Designing an antibody Fv against a cold shock protein from Halobacteria

Target, the cold shock protein: MAKGTVDFFNDTGGYGFIETEDADDDVFFHMEDIGGPDLEEGQELEFEIEQAPKGPRATNVERL

Starting Fv, with its heavy (H:) and light (L:) chains each numbered sequentially: VH: EVQLVESGGGLVQPGGSLRLSCAASGFTIYDYELDWVRQAPGKGLEWVADVYDKENLSIYNQRFKGRFTLSVDRSKNTLYLQMNSLRAEDTAVYYCAREDSEDPRFEYWGQGTLVTVSS VL: DIQMTQSPSSLSASVGDRVTITCKASQDIDSKLAWYQQKPGKAPKLLIYSASTLQTGVPSRFSGSGSGTDFTLTISSLQPEDFATYYCQQLGSWIWTFGQGTKVEIK

This is the structural model for those sequences.
């Protein structure tokens, strides 16, 4: 399980990026994978990193 | 036969808005990722944004965040790029491309449409 | 964002020459790199994807190599139709970037 914080997200676009020391680049997440309302930049997350065709993606995402 | 045809380019004043269209044929755009790529006169290629309608996902180059918005009309099999608050540096040929999601690459491109932002 | 640096920015060559263009990524992108050819007034044309896989219909004189951060496009014997601008593109970080281009001109 990796940990990080929401660095950026786009509600209309349905995605965001997690800043983490557990990867060389920011990790992509789909907004539908987080659940819950009112996401903010800086939200702490726990997740697994999957290497998807377009790059690293967060799965099993939980708000901390 | 896969085809992408861009339209909607033209001359617009700074601060103005323009909507580009990318009409797709030979495939259903719902099932594929589509991209906008631009090229300023005499300059290189710059990725603008992509959409994957099936996943309700639209990813933007952050340099254009808030000014450019993607949308899809499934009934017309057409991708749109809404461009607002246009600036001189947005002057470019805008290409639509289809990407392969398993081995990412831009195999199919339209011919491009020219946007000129000038006083 | 991953920066892609191509070298050289331009070169002059004769028909029959071996041409080598390099592309360097600011971070490891594995083999997730494509090469495109573009002629004036035309859309880019895909040559190579996944660093070394030749696109269907592209002549075998084109080849790509590399992984990680350092990539090379080679034209083994330059033909008149190969005078164009070449771009690399990284496809390994959700936010895609192109190299600045290499113009290949007739000597």

All structures and binding outcomes here are computer predictions, not measurements.

1. Q: H:Leu57 in CDR-H2 rests against target Tyr15, Phe28 and His30, while L:Ser93 in CDR-L3 shares a backbone hydrogen bond with target Lys54. Does mutating H:leucine 57 to phenylalanine and L:serine 93 to arginine sacrifice binding strength? A: Yes, predicted strength falls, and the starting design remains the parent, the design on which candidates are built. No reliable bound structure emerges, so contacts cannot explain the loss, and neither mutation can be singled out.

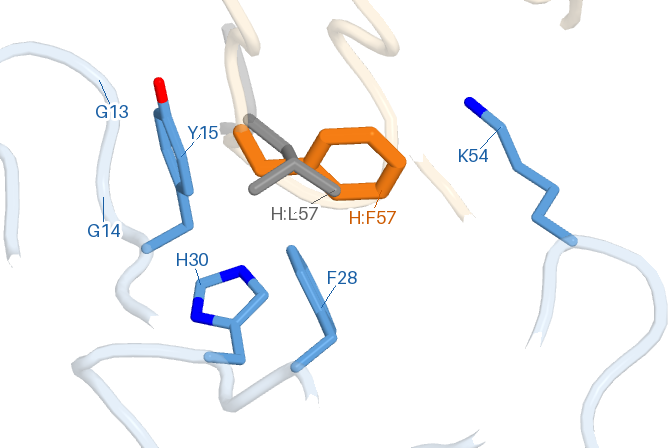
H:leucine 57 to phenylalanine, overlaid on the parent's pose near target Tyr15, Phe28 and His30, with the old side chain gray, the new one orange and target residues blue. Throughout, dashed lines are the polar contacts of just the one model drawn; some don't hold up in repeat predictions, and the text doesn't count them.

2. Q: What happens to affinity on mutating only H:leucine 57 to lysine, replacing the side chain that meets target Tyr15, Phe28 and His30? A: Predicted affinity drops sharply, and the parent stays. The binding geometry is uncertain, but this aromatic patch probably suits a compact, nonpolar leucine better than a flexible lysine, whose charge is costly to bury.

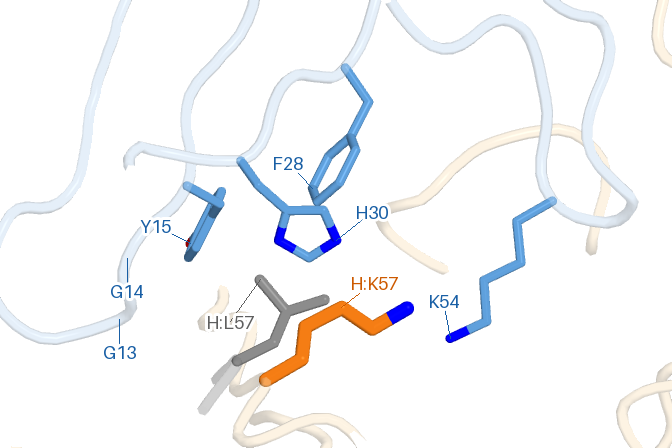
H:leucine 57 to lysine, beside target Tyr15, Phe28 and His30.

3. Q: H:Glu102 in CDR-H3 only grazes target Pro53, whereas L:Ile95 in CDR-L3 presses against target Phe17. After mutating H:glutamate 102 to leucine and L:isoleucine 95 to lysine, how does the candidate compare with the parent? A: It is predicted to bind worse and is set aside. Placing a charge against target Phe17 is a plausible cause, but there is no dependable structure to check, and either mutation could be responsible.

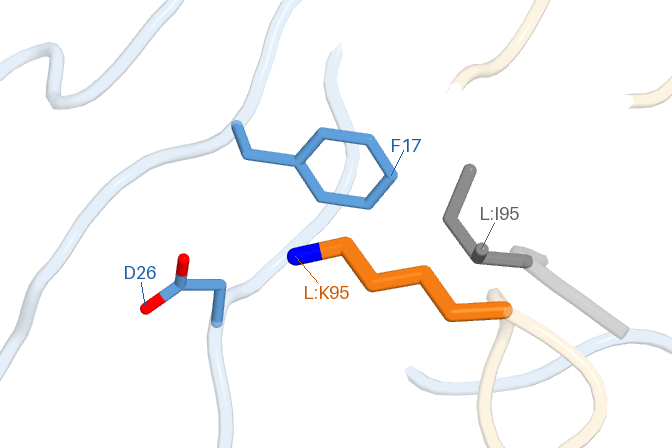
L:isoleucine 95 to lysine, with target Phe17 and Asp26.

4. Q: L:Trp94 in CDR-L3 lies against target Phe17, Phe28, Lys54, Gly55 and Arg57, and hydrogen-bonds to the target backbone at Lys54, Gly55 and Pro56. Is binding tighter or looser after mutating L:tryptophan 94 to aspartate? A: Much looser, by prediction, so tryptophan stays. The candidate cannot be placed on the target with any certainty. A small, charged side chain probably cannot replace the broad indole ring that spans the target's aromatic surface and the neighboring turn.

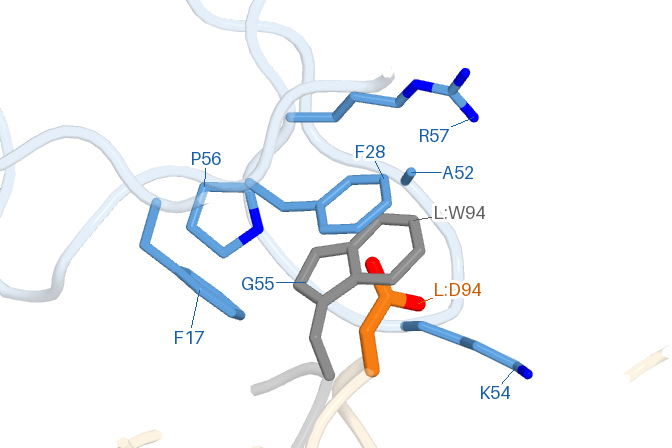
L:tryptophan 94 to aspartate, among target Phe17, Phe28, Lys54 and Arg57.

5. Q: In CDR-H2, the backbone of H:Glu55 hydrogen-bonds to target His30, and H:Leu57 covers target Tyr15, Phe28 and His30. Would I regret ordering H:glutamate 55 to tyrosine together with H:leucine 57 to serine? A: Probably, since predicted binding is far worse, and neither mutation is kept. The new contacts are unclear. Serine likely leaves the aromatic patch poorly covered, in keeping with the earlier losses when this leucine is replaced, though the tyrosine may also contribute.

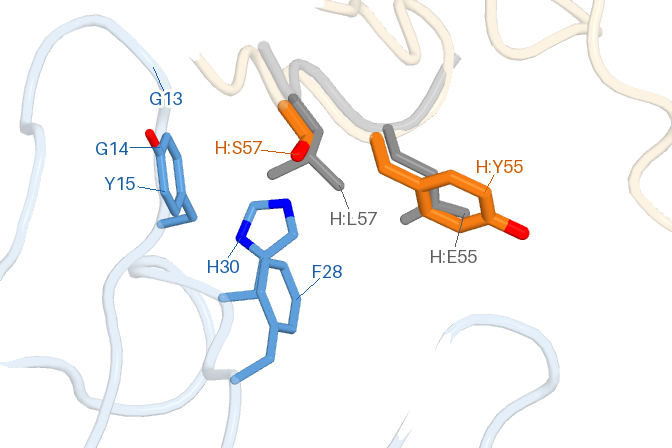
H:leucine 57 to serine and H:glutamate 55 to tyrosine, overlaid on the parent's pose near target Tyr15, Phe28 and His30.

6. Q: H:Ser58 in CDR-H2 forms a hydrogen bond with target Gly13, backbone to backbone. Does mutating H:serine 58 to threonine cost binding strength? A: Yes, computed strength declines, and the parent is unchanged. Without a trustworthy bound structure, the reason is a guess: threonine branches right beside the main chain and may disturb the conformation that this hydrogen bond needs.

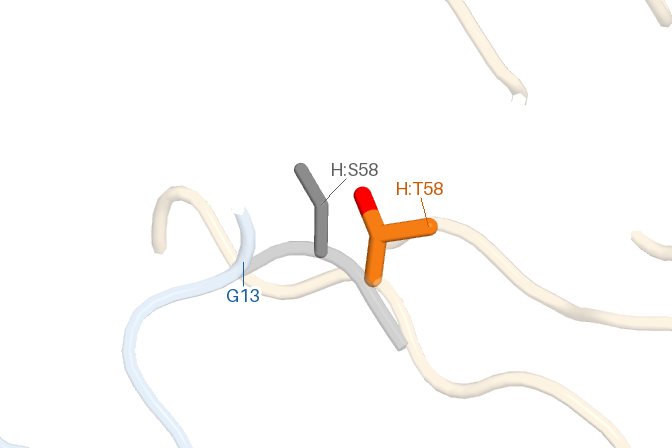
H:serine 58 to threonine, next to target Gly13.

7. Q: At the same backbone contact with target Gly13, how does mutating H:serine 58 to arginine affect affinity? A: Predicted affinity increases, and this candidate becomes the parent. The bond to target Gly13 persists, while H:Leu57 loses its packing against target Tyr15, so the contacts do not explain the gain. Arginine lacks threonine's early branch, and its positive charge may suit a target that is acidic overall.

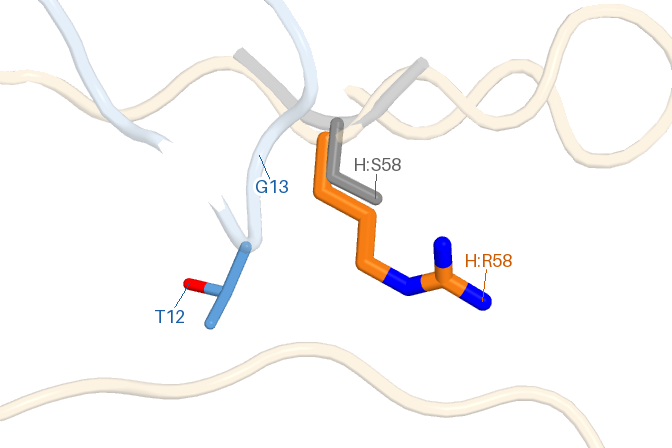
H:serine 58 to arginine, with target Thr12 and Gly13.

8. Q: L:Trp94 bridges target Phe17, Phe28 and the stretch from Lys54 to Arg57. After mutating L:tryptophan 94 to threonine, how does binding compare with the parent's? A: It is predicted to be far worse, and the mutation is dropped. No convincing bound arrangement is found. Since neutral threonine and charged aspartate both fare badly, the likely problem is the loss of the large aromatic ring.

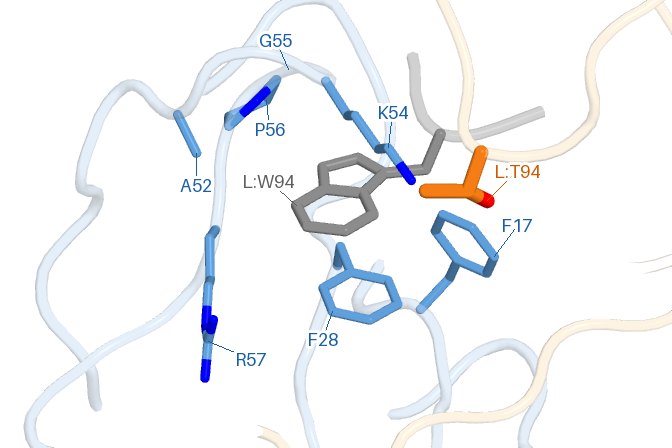
L:tryptophan 94 to threonine, among target Phe17, Phe28, Lys54 and Arg57.

9. Q: L:Ser93 holds target Lys54 through a hydrogen bond between their backbones. Does mutating L:serine 93 to valine make binding tighter or looser? A: Looser, as modelled, so the parent stands. Valine touches target Asp25 but gives up the backbone bond, and neighboring L:Trp94 loses its packing against target Arg57. The modest new contact apparently does not repay those losses.

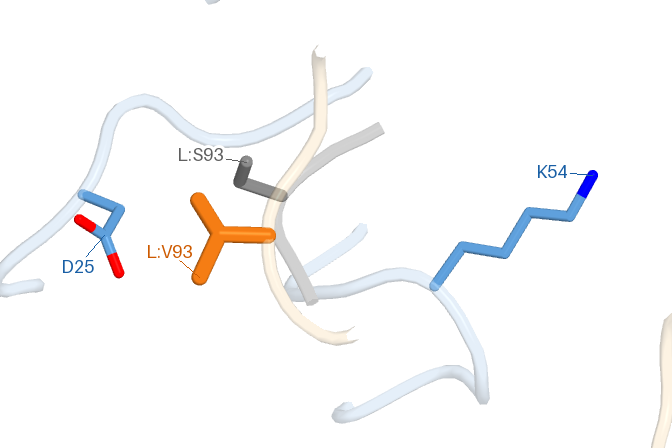
L:serine 93 to valine, with target Asp25 and Lys54.

10. Q: L:Gln27 in CDR-L1 just brushes target Asp24 and Asp25, and L:Ser93 has its backbone bond to target Lys54. Would I regret ordering L:glutamine 27 to serine with L:serine 93 to tryptophan? A: No, predicted binding improves, and both mutations enter the parent. L:Ser27 hydrogen-bonds to target Asp25. L:Trp93 trades the Lys54 bond for packing against target Phe17, Asp25 and Pro56 and a hydrogen bond to the backbone of target Asp26. L:Trp94 gains packing with target Pro56 but loses its bond to target Gly55. The new ring may cover enough surface to repay the lost bonds, although the credit cannot be divided between the mutations.

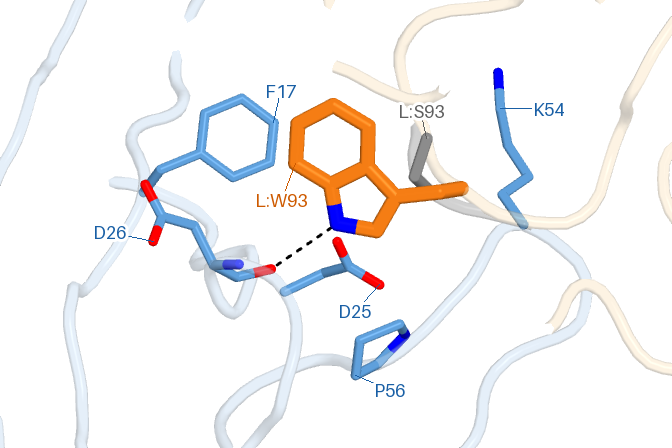
L:serine 93 to tryptophan, with target Phe17, Asp25, Asp26, Lys54 and Pro56.

11. Q: L:Ile95 sits against target Phe17. Does mutating L:isoleucine 95 to valine sacrifice binding strength? A: No, predicted strength is roughly preserved, though with no clear gain the parent keeps isoleucine. Valine still reaches target Phe17, while H:Ile59 loses its packing against target Phe28. A slightly smaller branched, nonpolar side chain seems to do much the same job.

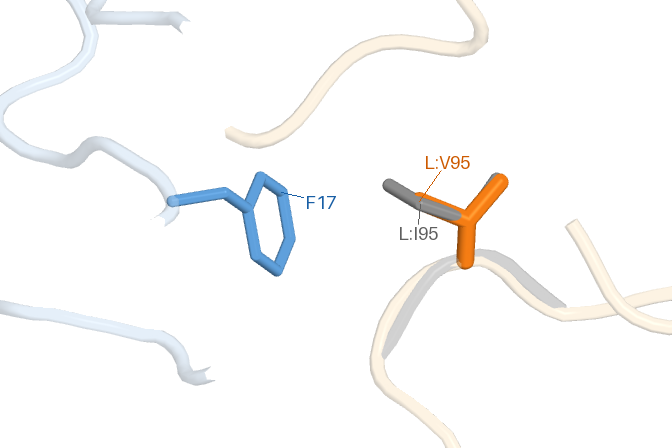
L:isoleucine 95 to valine, beside target Phe17.

12. Q: H:Glu33 in CDR-H1 lies along target Lys54 and forms a salt bridge with it. What does mutating H:glutamate 33 to tryptophan do to affinity? A: Computed affinity rises, making this the new parent. Tryptophan keeps the packing against target Lys54 without the salt bridge. L:Lys32 loses its hydrogen bond to the backbone of target Pro53, and L:Trp94 loses a contact with target Ala52. Because H:Asp50 and H:Glu99 already pair with the target lysine's charge, an aromatic wall along its side chain may be worth more than another acid.

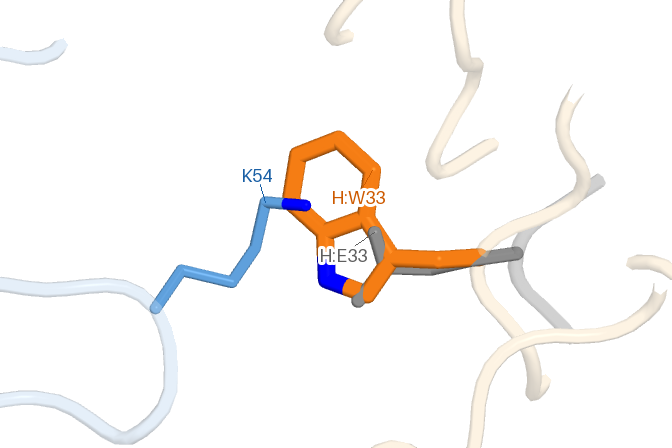
H:glutamate 33 to tryptophan, beside target Lys54.

13. Q: H:Asp50 in CDR-H2 makes a salt bridge with target Lys54. After mutating H:aspartate 50 to proline, how does the candidate measure up to the parent? A: It is expected to bind far worse and is discarded. Proline makes no lasting contact with the target, and nearby contacts shift. H:Glu55 loses its bond to target His30, and H:Leu57 leaves target Gly14 and Phe28. Instead, H:Asn56 hydrogen-bonds to target Glu32, H:Tyr60 meets target Gly13, and H:Gln62 meets target Asn10. The damage may reflect both the missing salt bridge and proline's distortion of the backbone leading into the loop.

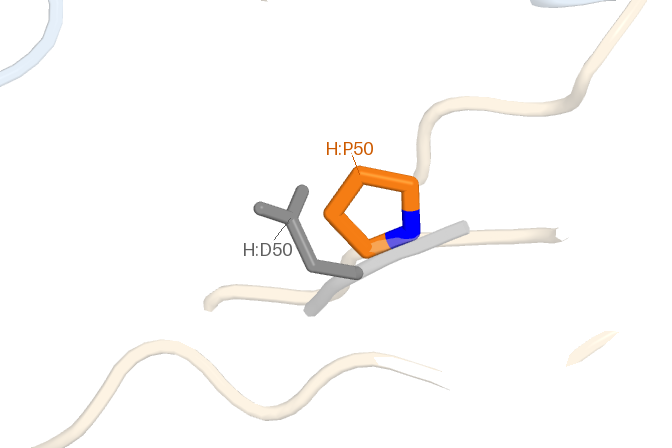
H:aspartate 50 to proline, with the parent overlaid on the candidate's pose and no target residue close enough to draw.

14. Q: In CDR-L3, L:Leu91 skims target Pro53 and Lys54, while L:Trp93 covers target Phe17, Asp25 and Pro56 and bonds to the backbone of target Asp26. Is binding tighter or looser after mutating L:leucine 91 to tryptophan and L:tryptophan 93 to asparagine? A: Looser, according to the prediction, and the parent is retained. L:Trp91 hydrogen-bonds to the backbone of target Pro53. L:Asn93 keeps the contacts with target Asp25 and Asp26 but not Phe17 or Pro56. L:Trp94 regains its bond to target Gly55 and loses its packing with Pro56, while L:Ser27 loses its bond to target Asp25 and L:Trp96 its packing with target Lys54. Reduced nonpolar coverage is a likely cause, though neither mutation is tested alone.

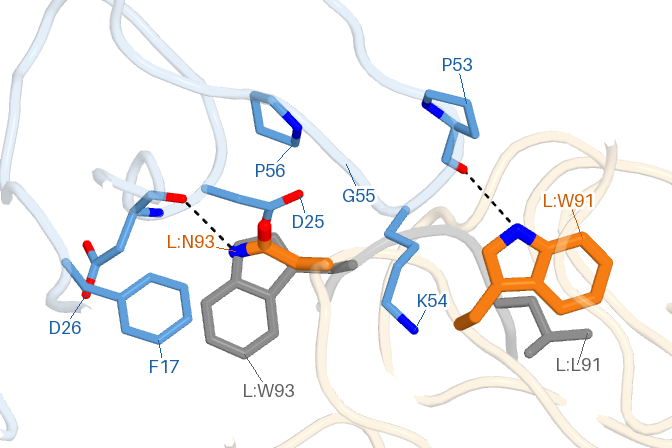
L:tryptophan 93 to asparagine and L:leucine 91 to tryptophan, with target Phe17, Asp25, Asp26, Pro53 and Pro56.

15. Q: In CDR-H2, H:Arg58 bonds to target Gly13 through their backbones, and H:Ile59 nestles against target Tyr15 and Phe28. Would I regret ordering H:arginine 58 to methionine with H:isoleucine 59 to tryptophan? A: Probably, because predicted binding is much weaker, and the parent stays. The bound structure is too uncertain to interpret. Tryptophan may crowd a space that isoleucine fits, and removing arginine may undo its earlier benefit, but these effects cannot be separated.

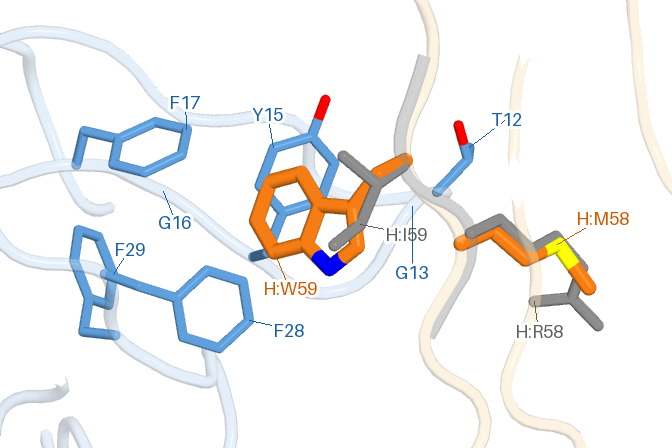
H:isoleucine 59 to tryptophan and H:arginine 58 to methionine, overlaid on the parent's pose near target Gly13, Tyr15 and Phe28.

The best design overall is candidate 12, which carries H:glutamate 33 to tryptophan, H:serine 58 to arginine, L:glutamine 27 to serine and L:serine 93 to tryptophan. It is predicted to bind far better than the starting Fv, and its interface is modelled with confidence.

Final Fv: VH: EVQLVESGGGLVQPGGSLRLSCAASGFTIYDYWLDWVRQAPGKGLEWVADVYDKENLRIYNQRFKGRFTLSVDRSKNTLYLQMNSLRAEDTAVYYCAREDSEDPRFEYWGQGTLVTVSS VL: DIQMTQSPSSLSASVGDRVTITCKASSDIDSKLAWYQQKPGKAPKLLIYSASTLQTGVPSRFSGSGSGTDFTLTISSLQPEDFATYYCQQLGWWIWTFGQGTKVEIK

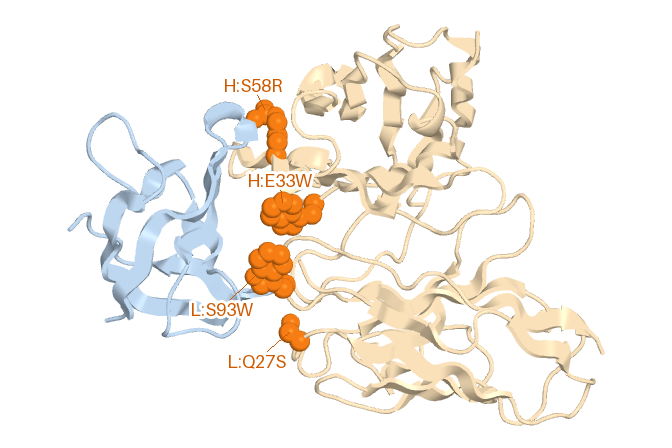
The whole final complex, with the target pale blue, the binder pale orange and the side chains that differ from the start as orange spheres.

Against this target, the predictions favor nonpolar cover for the aromatic surface formed by target Tyr15, Phe17, Phe28 and His30. That means a large ring at L:Trp94, probably another at L:Trp93, and compact aliphatic side chains at H:Leu57, H:Ile59 and L:Ile95, the last of which can also be valine. At the edge of this surface, the small, polar L:Ser27 reaches target Asp25, though its benefit is seen only together with L:Trp93.

The predictions also favor enclosing target Lys54 with both acids and rings: H:Asp50 and H:Glu99 pair with its charge, while H:Trp33 and L:Trp96 line its side chain. At H:58, where the contact with target Gly13 runs through the backbone, arginine is preferred to serine, and threonine does worse than either.

The mutations to avoid, as predicted, are small residues in place of L:Trp94, lysine in place of H:Leu57, proline in place of H:Asp50 and valine at L:93. Paired mutations also suggest, less firmly, avoiding a charge at L:95, a small polar residue at H:57 and bulky rings at H:57 or H:59.